The target is an ATP synthase F1 complex delta/epsilon subunit N-terminal domain-containing protein from Clostridia.

Target sequence: MANMQLTIVTPSGLEYDGEAEFVRVRATTGDVAILPKHIDYAAALGRGRAKIVADGKPREADIDGGMLIVSQDKVEILTSNFLWTE

Starting antibody Fv: VH: QVQLVQSGAEVKKPGSSVKVSCKASGGTFSNHAFSWVRQAPGQGLEWMGGIFPSYGTTNYAQKFQGRVTITADESTSTAYMELSSLRSEDTAVYYCARERTVPAVAGGYLSEGIDIWGQGTTVTVSS VL: QSALTQPASVSASPGQSITISCTGTSSDVGFDLSLSWYQQHPGKAPKLLIFDDYDRPSGVSHRFSGSKSGNTASLTISGLQAEDEADYYCSSYGLDKRWVFGTGTKVTVL

Predicted starting complex, target first:
Amino acid sequence: MANMQLTIVTPSGLEYDGEAEFVRVRATTGDVAILPKHIDYAAALGRGRAKIVADGKPREADIDGGMLIVSQDKVEILTSNFLWTE
Amino acid sequence: QVQLVQSGAEVKKPGSSVKVSCKASGGTFSNHAFSWVRQAPGQGLEWMGGIFPSYGTTNYAQKFQGRVTITADESTSTAYMELSSLRSEDTAVYYCARERTVPAVAGGYLSEGIDIWGQGTTVTVSS
Amino acid sequence: QSALTQPASVSASPGQSITISCTGTSSDVGFDLSLSWYQQHPGKAPKLLIFDDYDRPSGVSHRFSGSKSGNTASLTISGLQAEDEADYYCSSYGLDKRWVFGTGTKVTVL
Repeated sequence: MANMQLTIVTPSGLEYDGEAEFVRVRATTGDVAILPKHIDYAAALGRGRAKIVADGKPREADIDGGMLIVSQDKVEILTSNFLWTE
Repeated sequence: QVQLVQSGAEVKKPGSSVKVSCKASGGTFSNHAFSWVRQAPGQGLEWMGGIFPSYGTTNYAQKFQGRVTITADESTSTAYMELSSLRSEDTAVYYCARERTVPAVAGGYLSEGIDIWGQGTTVTVSS
Repeated sequence: QSALTQPASVSASPGQSITISCTGTSSDVGFDLSLSWYQQHPGKAPKLLIFDDYDRPSGVSHRFSGSKSGNTASLTISGLQAEDEADYYCSSYGLDKRWVFGTGTKVTVL
């Protein structure tokens, strides 16, 4: 399965830095999924649950606010409100 | 309110084909994926394949690859499923259903569930 | 192709809680994208109860809840009522955009 590079950054530092196969987040306009295919994309994040699949293993987190930035195979999530809900 | 209305019951001979229609009304057709699911008498649900009409992309279960053709006509908001080389074990109720879709970056879609179901179409294959 | 494994039947008395399991291999279930649950009364089309592992559509009772761990998903029906007597199916959805249904569970209210 193809992979993307995912970084999740809070004021406290990196919450995630690694490869991912799938990312879904709540943008202010609704849920959006990011796959390892390349286009530039940016969105404001709303309040919601994120799902991340890496190495075939799903993880979930709560995110409230921030920015999603997608550039080629790199995905950045910048948020001050992040909590893994594993 | 979105409704899916399917074509009527059919009786077919082995070796023939059947084409079932599924017309969507009361909502959008183009921005959703549609699935076809069958259920033989006394049996469980079996996914056959699906289509996303505005992208024209289809996906088939391996069991039906080569026998099933799924199409859509956006101008009439209608999806179609055609199953060829019918056998007696193809006797079933055939459902069309609209998927709960989520847009994906890079122009795709993903789905979270199958939320709107047609009434079903009974196809009986007998000699 | 392959189906997700569910118990063939589950029964309980009104007011009790039941849990229906849905199990597959790592390639079929669980940690793909989403797991959903459907209720089907005799002669009727299926109805979506749970989507995206845990979420209820509008109009579905909070008595229905979903959970998932590893290769096993579960549907819990609390406060069992007579109208809950039906067949229940799980289904998984993967990155290949394919659905796989479970074998189905008949729930009987005693």

All structures and outcomes here are computed rather than measured, so each statement about binding is a prediction from a modelled interface.

## Step 1: Charges in CDR-H3 and CDR-L2

If H:E112R + L:D52K + L:Y54R were the only difference from the start, would binding remain the same? (H: and L: mark the binder's heavy and light chains, each numbered sequentially; target residues have no prefix.)

Prediction: No, it would decrease.

Two acids and a tyrosine become basic, a sharp swing toward positive charge. The start has no reliably modelled position on the target, and neither does this variant, so contacts cannot explain the loss. The start remains the working design.

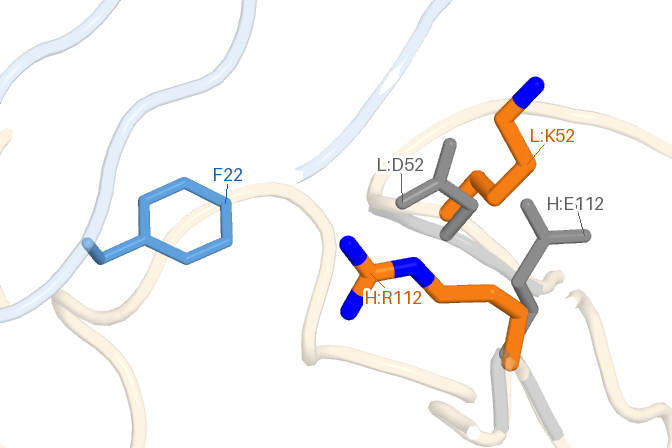
L:D52K and H:E112R with target F22, the old binder laid onto the new pose; old side chains are gray, new ones orange and target residues blue. These views use one predicted model apiece and draw its polar contacts as dashes; the discussion ignores those that don't recur across predictions.

## Step 2: Both CDR3 loops

You only have budget for variants that improve binding. Does H:P103S + H:V105I + L:L95F qualify?

Prediction: It doesn't; binding goes down.

Serine frees a backbone that proline restrains in CDR-H3, while isoleucine and phenylalanine add hydrophobic bulk. A looser loop may cost more to order, though no dependable pose supports that inference. The edits are dropped.

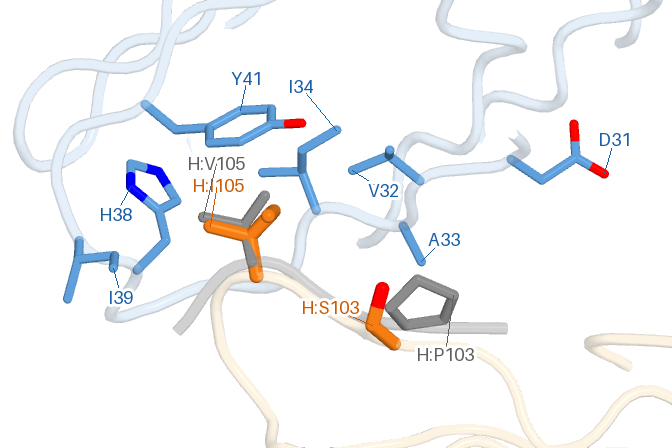
H:V105I and H:P103S with target residues including D31, V32, A33 and Y41.

## Step 3: Rings in CDR-L1

Does binding get worse or better with L:F31H + L:D32I + L:L33W?

Prediction: Worse, most likely.

This stretch gains a more polar ring, loses an acid and takes on a bulky tryptophan. The binder's placement stays uncertain, so no single edit can be blamed, and none is kept.

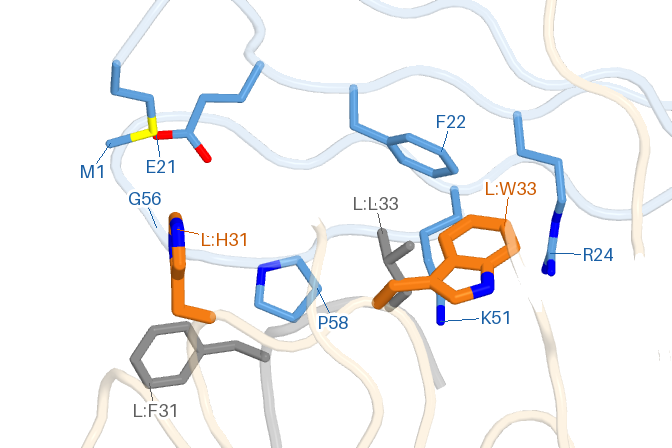
L:L33W and L:F31H with target residues including E21, F22, R24 and K51.

## Step 4: Light-chain aromatics

Would you expect L:F31N + L:D53E + L:Y54A to destabilise the binder–target complex?

Prediction: Yes, the complex is likely destabilised.

CDR-L1 and CDR-L2 each give up an aromatic ring, and the acid at L:53 grows by one carbon. There may be less surface to bury, but the contacts are unresolved. The working design stands.

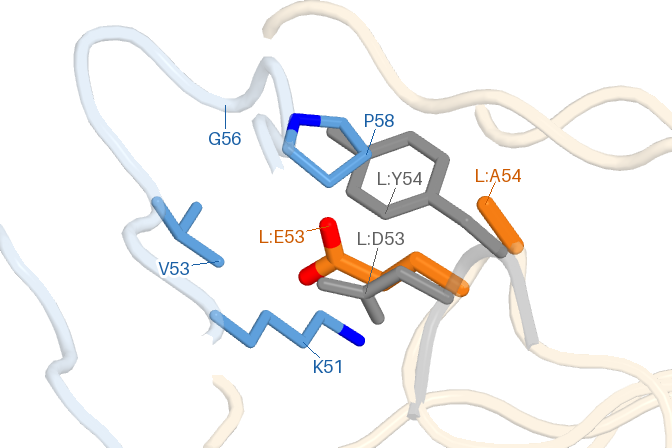
L:D53E and L:Y54A with target K51, V53, G56 and P58, the old binder laid onto the new pose.

## Step 5: Moving an acid in CDR-L1

If only L:F31E + L:D32I + L:L33M were changed, would binding remain the same?

Prediction: No, it would fall.

The negative charge moves one position earlier, and flexible methionine replaces branched leucine. L:D32I also appears in step 3, but with other edits alongside and no trustworthy pose, its role is unknown. Nothing carries forward.

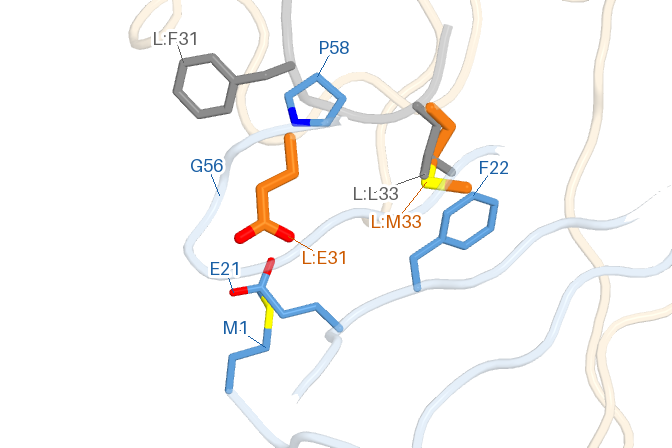
L:L33M and L:F31E with target M1, E21, F22, G56 and P58.

## Step 6: Glycine and proline in CDR-H3

On a budget reserved for better binders, does H:A104G + H:G108P + L:D55E qualify?

Prediction: It doesn't; binding drops.

Glycine loosens CDR-H3 at one point and proline stiffens it at another, while a CDR-L2 acid lengthens. The heavy loop's preferred shape could change, although the modelled complex is too uncertain to show it. The variant is set aside.

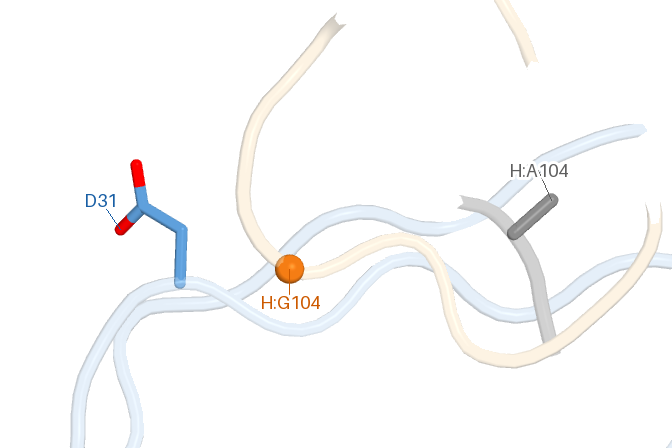
H:A104G with target D31, the old binder laid onto the new pose.

## Step 7: A proline and two amides

Can you tell whether H:V102P + H:L110N + L:D53N makes binding worse or better?

Prediction: Most likely worse.

CDR-H3 loses a backbone hydrogen-bond donor to proline and trades a greasy leucine for polar asparagine. CDR-L2 loses a charge. Any of these could matter, and no settled pose distinguishes them. All are discarded.

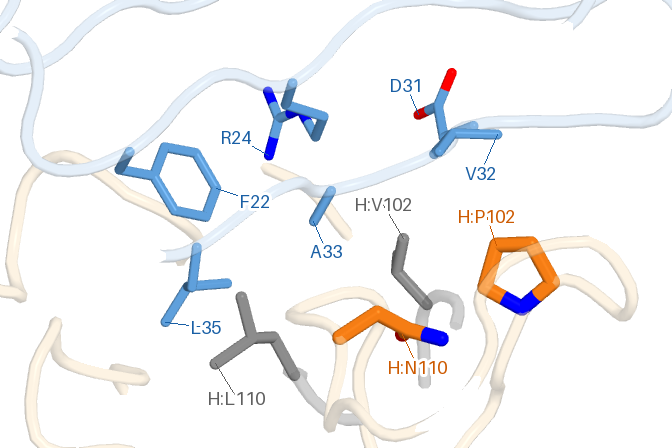
H:L110N and H:V102P with target F22, R24, D31, V32, A33 and L35.

## Step 8: Glycines in CDR-L2

Would you expect H:V105I + L:D52G + L:D53G to destabilise the complex?

Prediction: Yes, it is likely less stable.

Besides a small enlargement in CDR-H3, two neighbouring CDR-L2 acids lose their side chains. Lost charge or extra flexibility might be responsible, but there are no reliable contacts to check. The working design is unchanged.

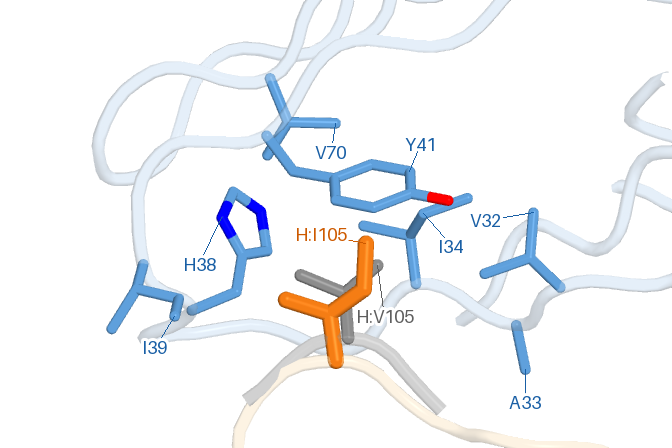
H:V105I with target residues including V32, A33, I34 and Y41.

## Step 9: Shape in CDR-L1 and CDR-L2

With L:F31Y + L:L33A + L:D53P as the only difference, would binding stay the same?

Prediction: No, it would decrease.

CDR-L1 gains a hydroxyl and loses most of a leucine side chain, while proline replaces an acid in CDR-L2. Less hydrophobic surface or a constrained backbone could hurt, though the binding geometry remains unclear. These edits are left behind.

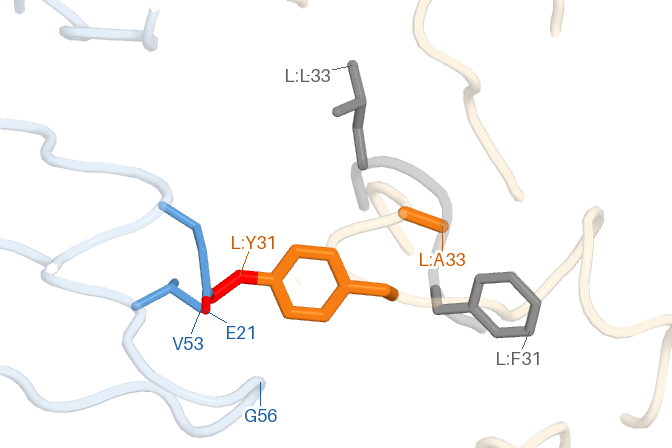
L:F31Y and L:L33A with target E21, V53 and G56, the old binder laid onto the new pose.

## Step 10: Larger side chains in three loops

You can only pay for improved binding. Does H:P103I + L:D53E + L:L95Y qualify?

Prediction: It doesn't; binding declines.

As in step 2, CDR-H3 loses its proline and CDR-L3 gains an aromatic ring, here with a longer CDR-L2 acid. The parallel is suggestive, but neither change is isolated and no firm pose emerges. The edits are dropped.

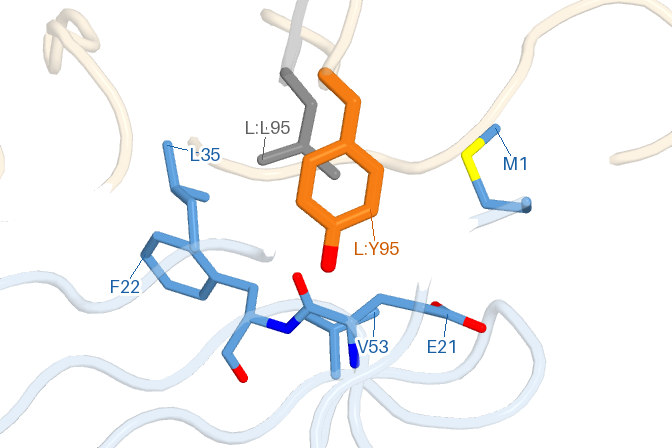
L:L95Y with target M1, E21, F22, L35 and V53.

## Step 11: Branched residues in CDR-H3

Is binding worse or better with H:P103V + H:E112I + L:F31Y?

Prediction: Most likely neither.

Branched hydrophobic residues replace a proline and an acid, and CDR-L1 gains a hydroxyl. Losing H:P103 therefore does not always lower predicted binding. Contacts remain undefined, and without a gain the working design stays.

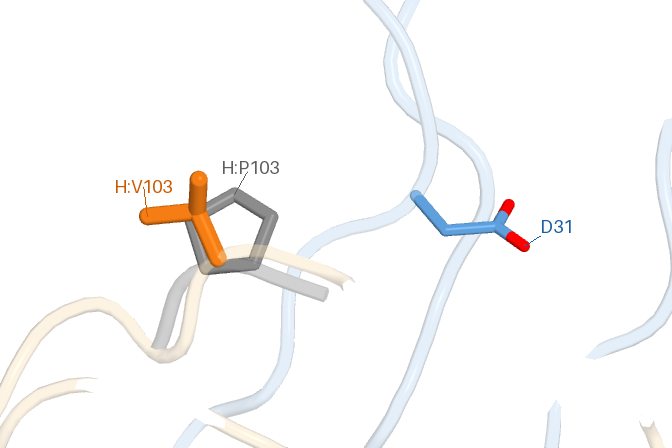
H:P103V with target D31.

## Step 12: Bulk and charge in the CDR3 loops

Would you expect H:A104W + H:E112Q + L:L95E to destabilise the complex?

Prediction: Yes, destabilisation is likely.

CDR-H3 swaps a methyl for a large ring system and loses a charge, while a CDR-L3 leucine becomes acidic. Crowding or the cost of burying an acid is plausible, but speculative without a credible pose. None is retained.

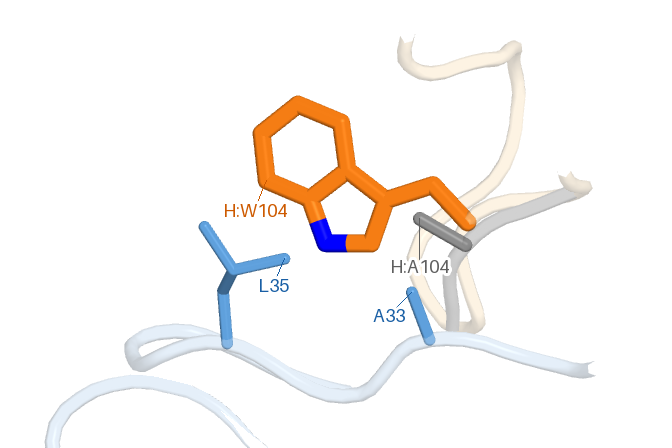
H:A104W with target A33 and L35.

## Step 13: Conservative heavy-chain edits

If H:T28S + H:V105I + H:A106S were the only difference, would binding remain the same?

Prediction: Yes, it would remain about the same.

CDR-H1 loses a methyl group, and CDR-H3 gains a carbon and a hydroxyl. The binder is still not reliably placed. The tie suggests that H:V105I is tolerable in this company, but the start remains the working design.

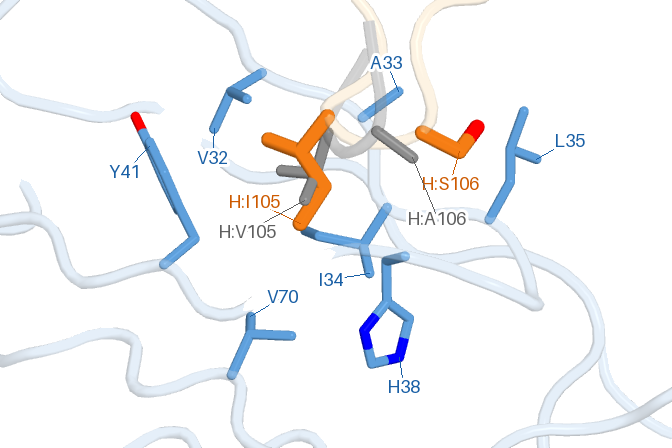
H:V105I and H:A106S with target residues including A33, I34, H38 and Y41.

## Step 14: Relocating a proline

With funds only for stronger binders, does H:P103Q + H:A104V + H:L110P qualify?

Prediction: It doesn't; binding goes down.

Proline moves along CDR-H3, leaving a polar glutamine beside a new valine. As in step 7, replacing H:L110 with a dissimilar residue accompanies a loss, although no dependable contacts establish the cause. The variant is discarded.

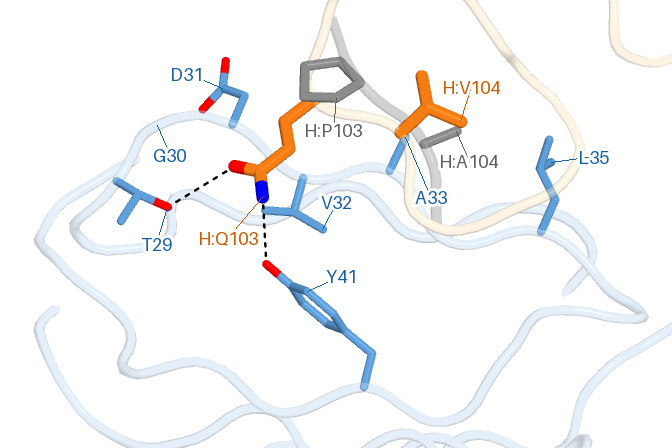
H:P103Q and H:A104V with target residues including D31, V32, A33 and L35.

## Step 15: Serine, isoleucine and arginine

Does binding get worse or better with H:T28S + H:L110I + L:Y54R?

Prediction: Better, most likely, and by a large margin.

The old residues have no contacts that can be trusted, but this variant takes up a defined pose. In CDR-L2, L:R54 forms salt bridges with target E60 and E86, which neutral tyrosine cannot do. It also lies against target R49, where the nearby acids may offset the repulsion between like charges.

In CDR-H3, H:I110 rests against target F22, a natural pairing of an aliphatic side chain with an aromatic ring. H:S28 in CDR-H1 makes no lasting contact with the target.

It is tempting to credit the arginine, but no variant isolates it. L:Y54R also belongs to the losing combination in step 1, so any benefit seems to depend on, or be outweighed by, the edits around it. All three edits enter the working design.

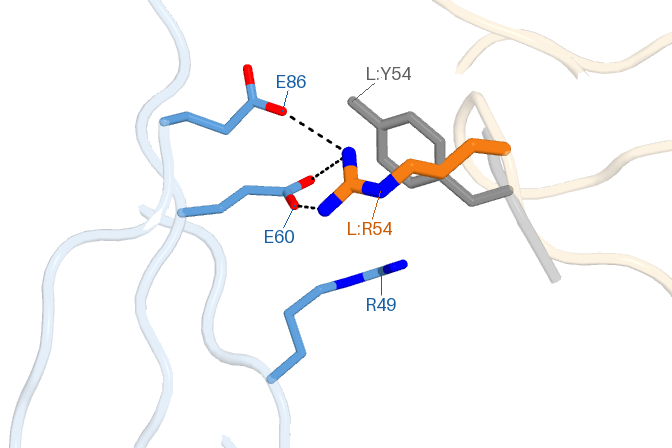
L:Y54R with target R49, E60 and E86.

## Step 16: Moving an acid in CDR-H3

Would you expect H:G108D + H:E112I + L:L35V to destabilise the new working design's complex?

Prediction: No, the complex is likely stabilised.

H:G108 has no steady partner, whereas H:D108 supplies a side chain that leans on target L35. H:E112 forms a salt bridge with target R24 but also sits near the negative target D31. H:I112 gives up both the attraction and the repulsion and only grazes R24. In CDR-L1, neither L:L35 nor L:V35 holds a contact with the target.

Elsewhere, H:A106 loses its contact with target H38, and L:D52 loses its salt bridge to target K51. Added packing and relief from repulsion may outweigh these losses, but the contacts do not fully explain the gain. The three edits are carried forward together.

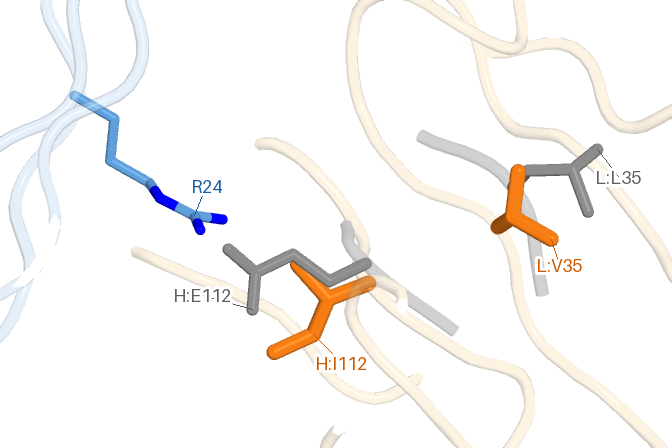
H:E112I and L:L35V with target R24.

## What the predictions favor

The best design comes from step 16 and is predicted to bind far better than the start. It carries H:T28S + H:G108D + H:L110I + H:E112I + L:L35V + L:Y54R.

Final design: VH: QVQLVQSGAEVKKPGSSVKVSCKASGGSFSNHAFSWVRQAPGQGLEWMGGIFPSYGTTNYAQKFQGRVTITADESTSTAYMELSSLRSEDTAVYYCARERTVPAVAGDYISIGIDIWGQGTTVTVSS VL: QSALTQPASVSASPGQSITISCTGTSSDVGFDLSVSWYQQHPGKAPKLLIFDDRDRPSGVSHRFSGSKSGNTASLTISGLQAEDEADYYCSSYGLDKRWVFGTGTKVTVL

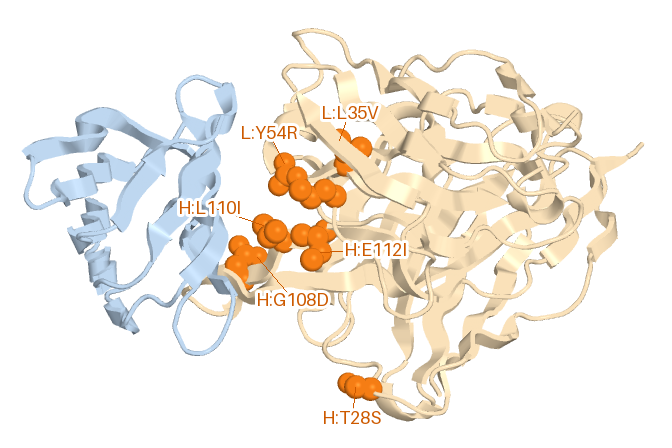
The whole final complex, with the target pale blue, the binder pale orange and side chains that differ from the start as orange spheres.

The final interface is modelled with moderate confidence, and every edit is tested in a group, so preferences at single positions are inferences.

The predictions favor a CDR-H3 that lies along the target strand around A33. H:P103 and H:V105 form backbone-to-backbone hydrogen bonds with that residue. Compact hydrophobic side chains fill in around them: H:V102 against target D31 and V32, H:A104 against A33 and L35, H:V105 against Y41, and H:A106 against I39.

They also favor medium-sized aliphatic side chains around target F22, supplied by H:I110, L:L33 and L:L95. H:I110 joins H:D108 in covering target L35, and the backbone of L:L33 hydrogen-bonds to target K51.

In CDR-L2, they favor mostly negative charge facing the target's basic patch. L:D52 pairs with target R24 and R49, L:D53 with K51, and L:D55 with R49, while positive L:R54 reaches E60. Some like charges remain close: L:D53 to target E60, L:R54 to R49, and framework L:K68 to K51.

The predictions disfavor combinations that remove or reverse the CDR-L2 acids, replace L:L33 or L:L95, put asparagine or proline at H:110, or change the size of H:A104. What they favor keeping is backbone pairing at target A33, aliphatic cover over F22 and L35, and complementary charges at R24, R49, K51 and E60.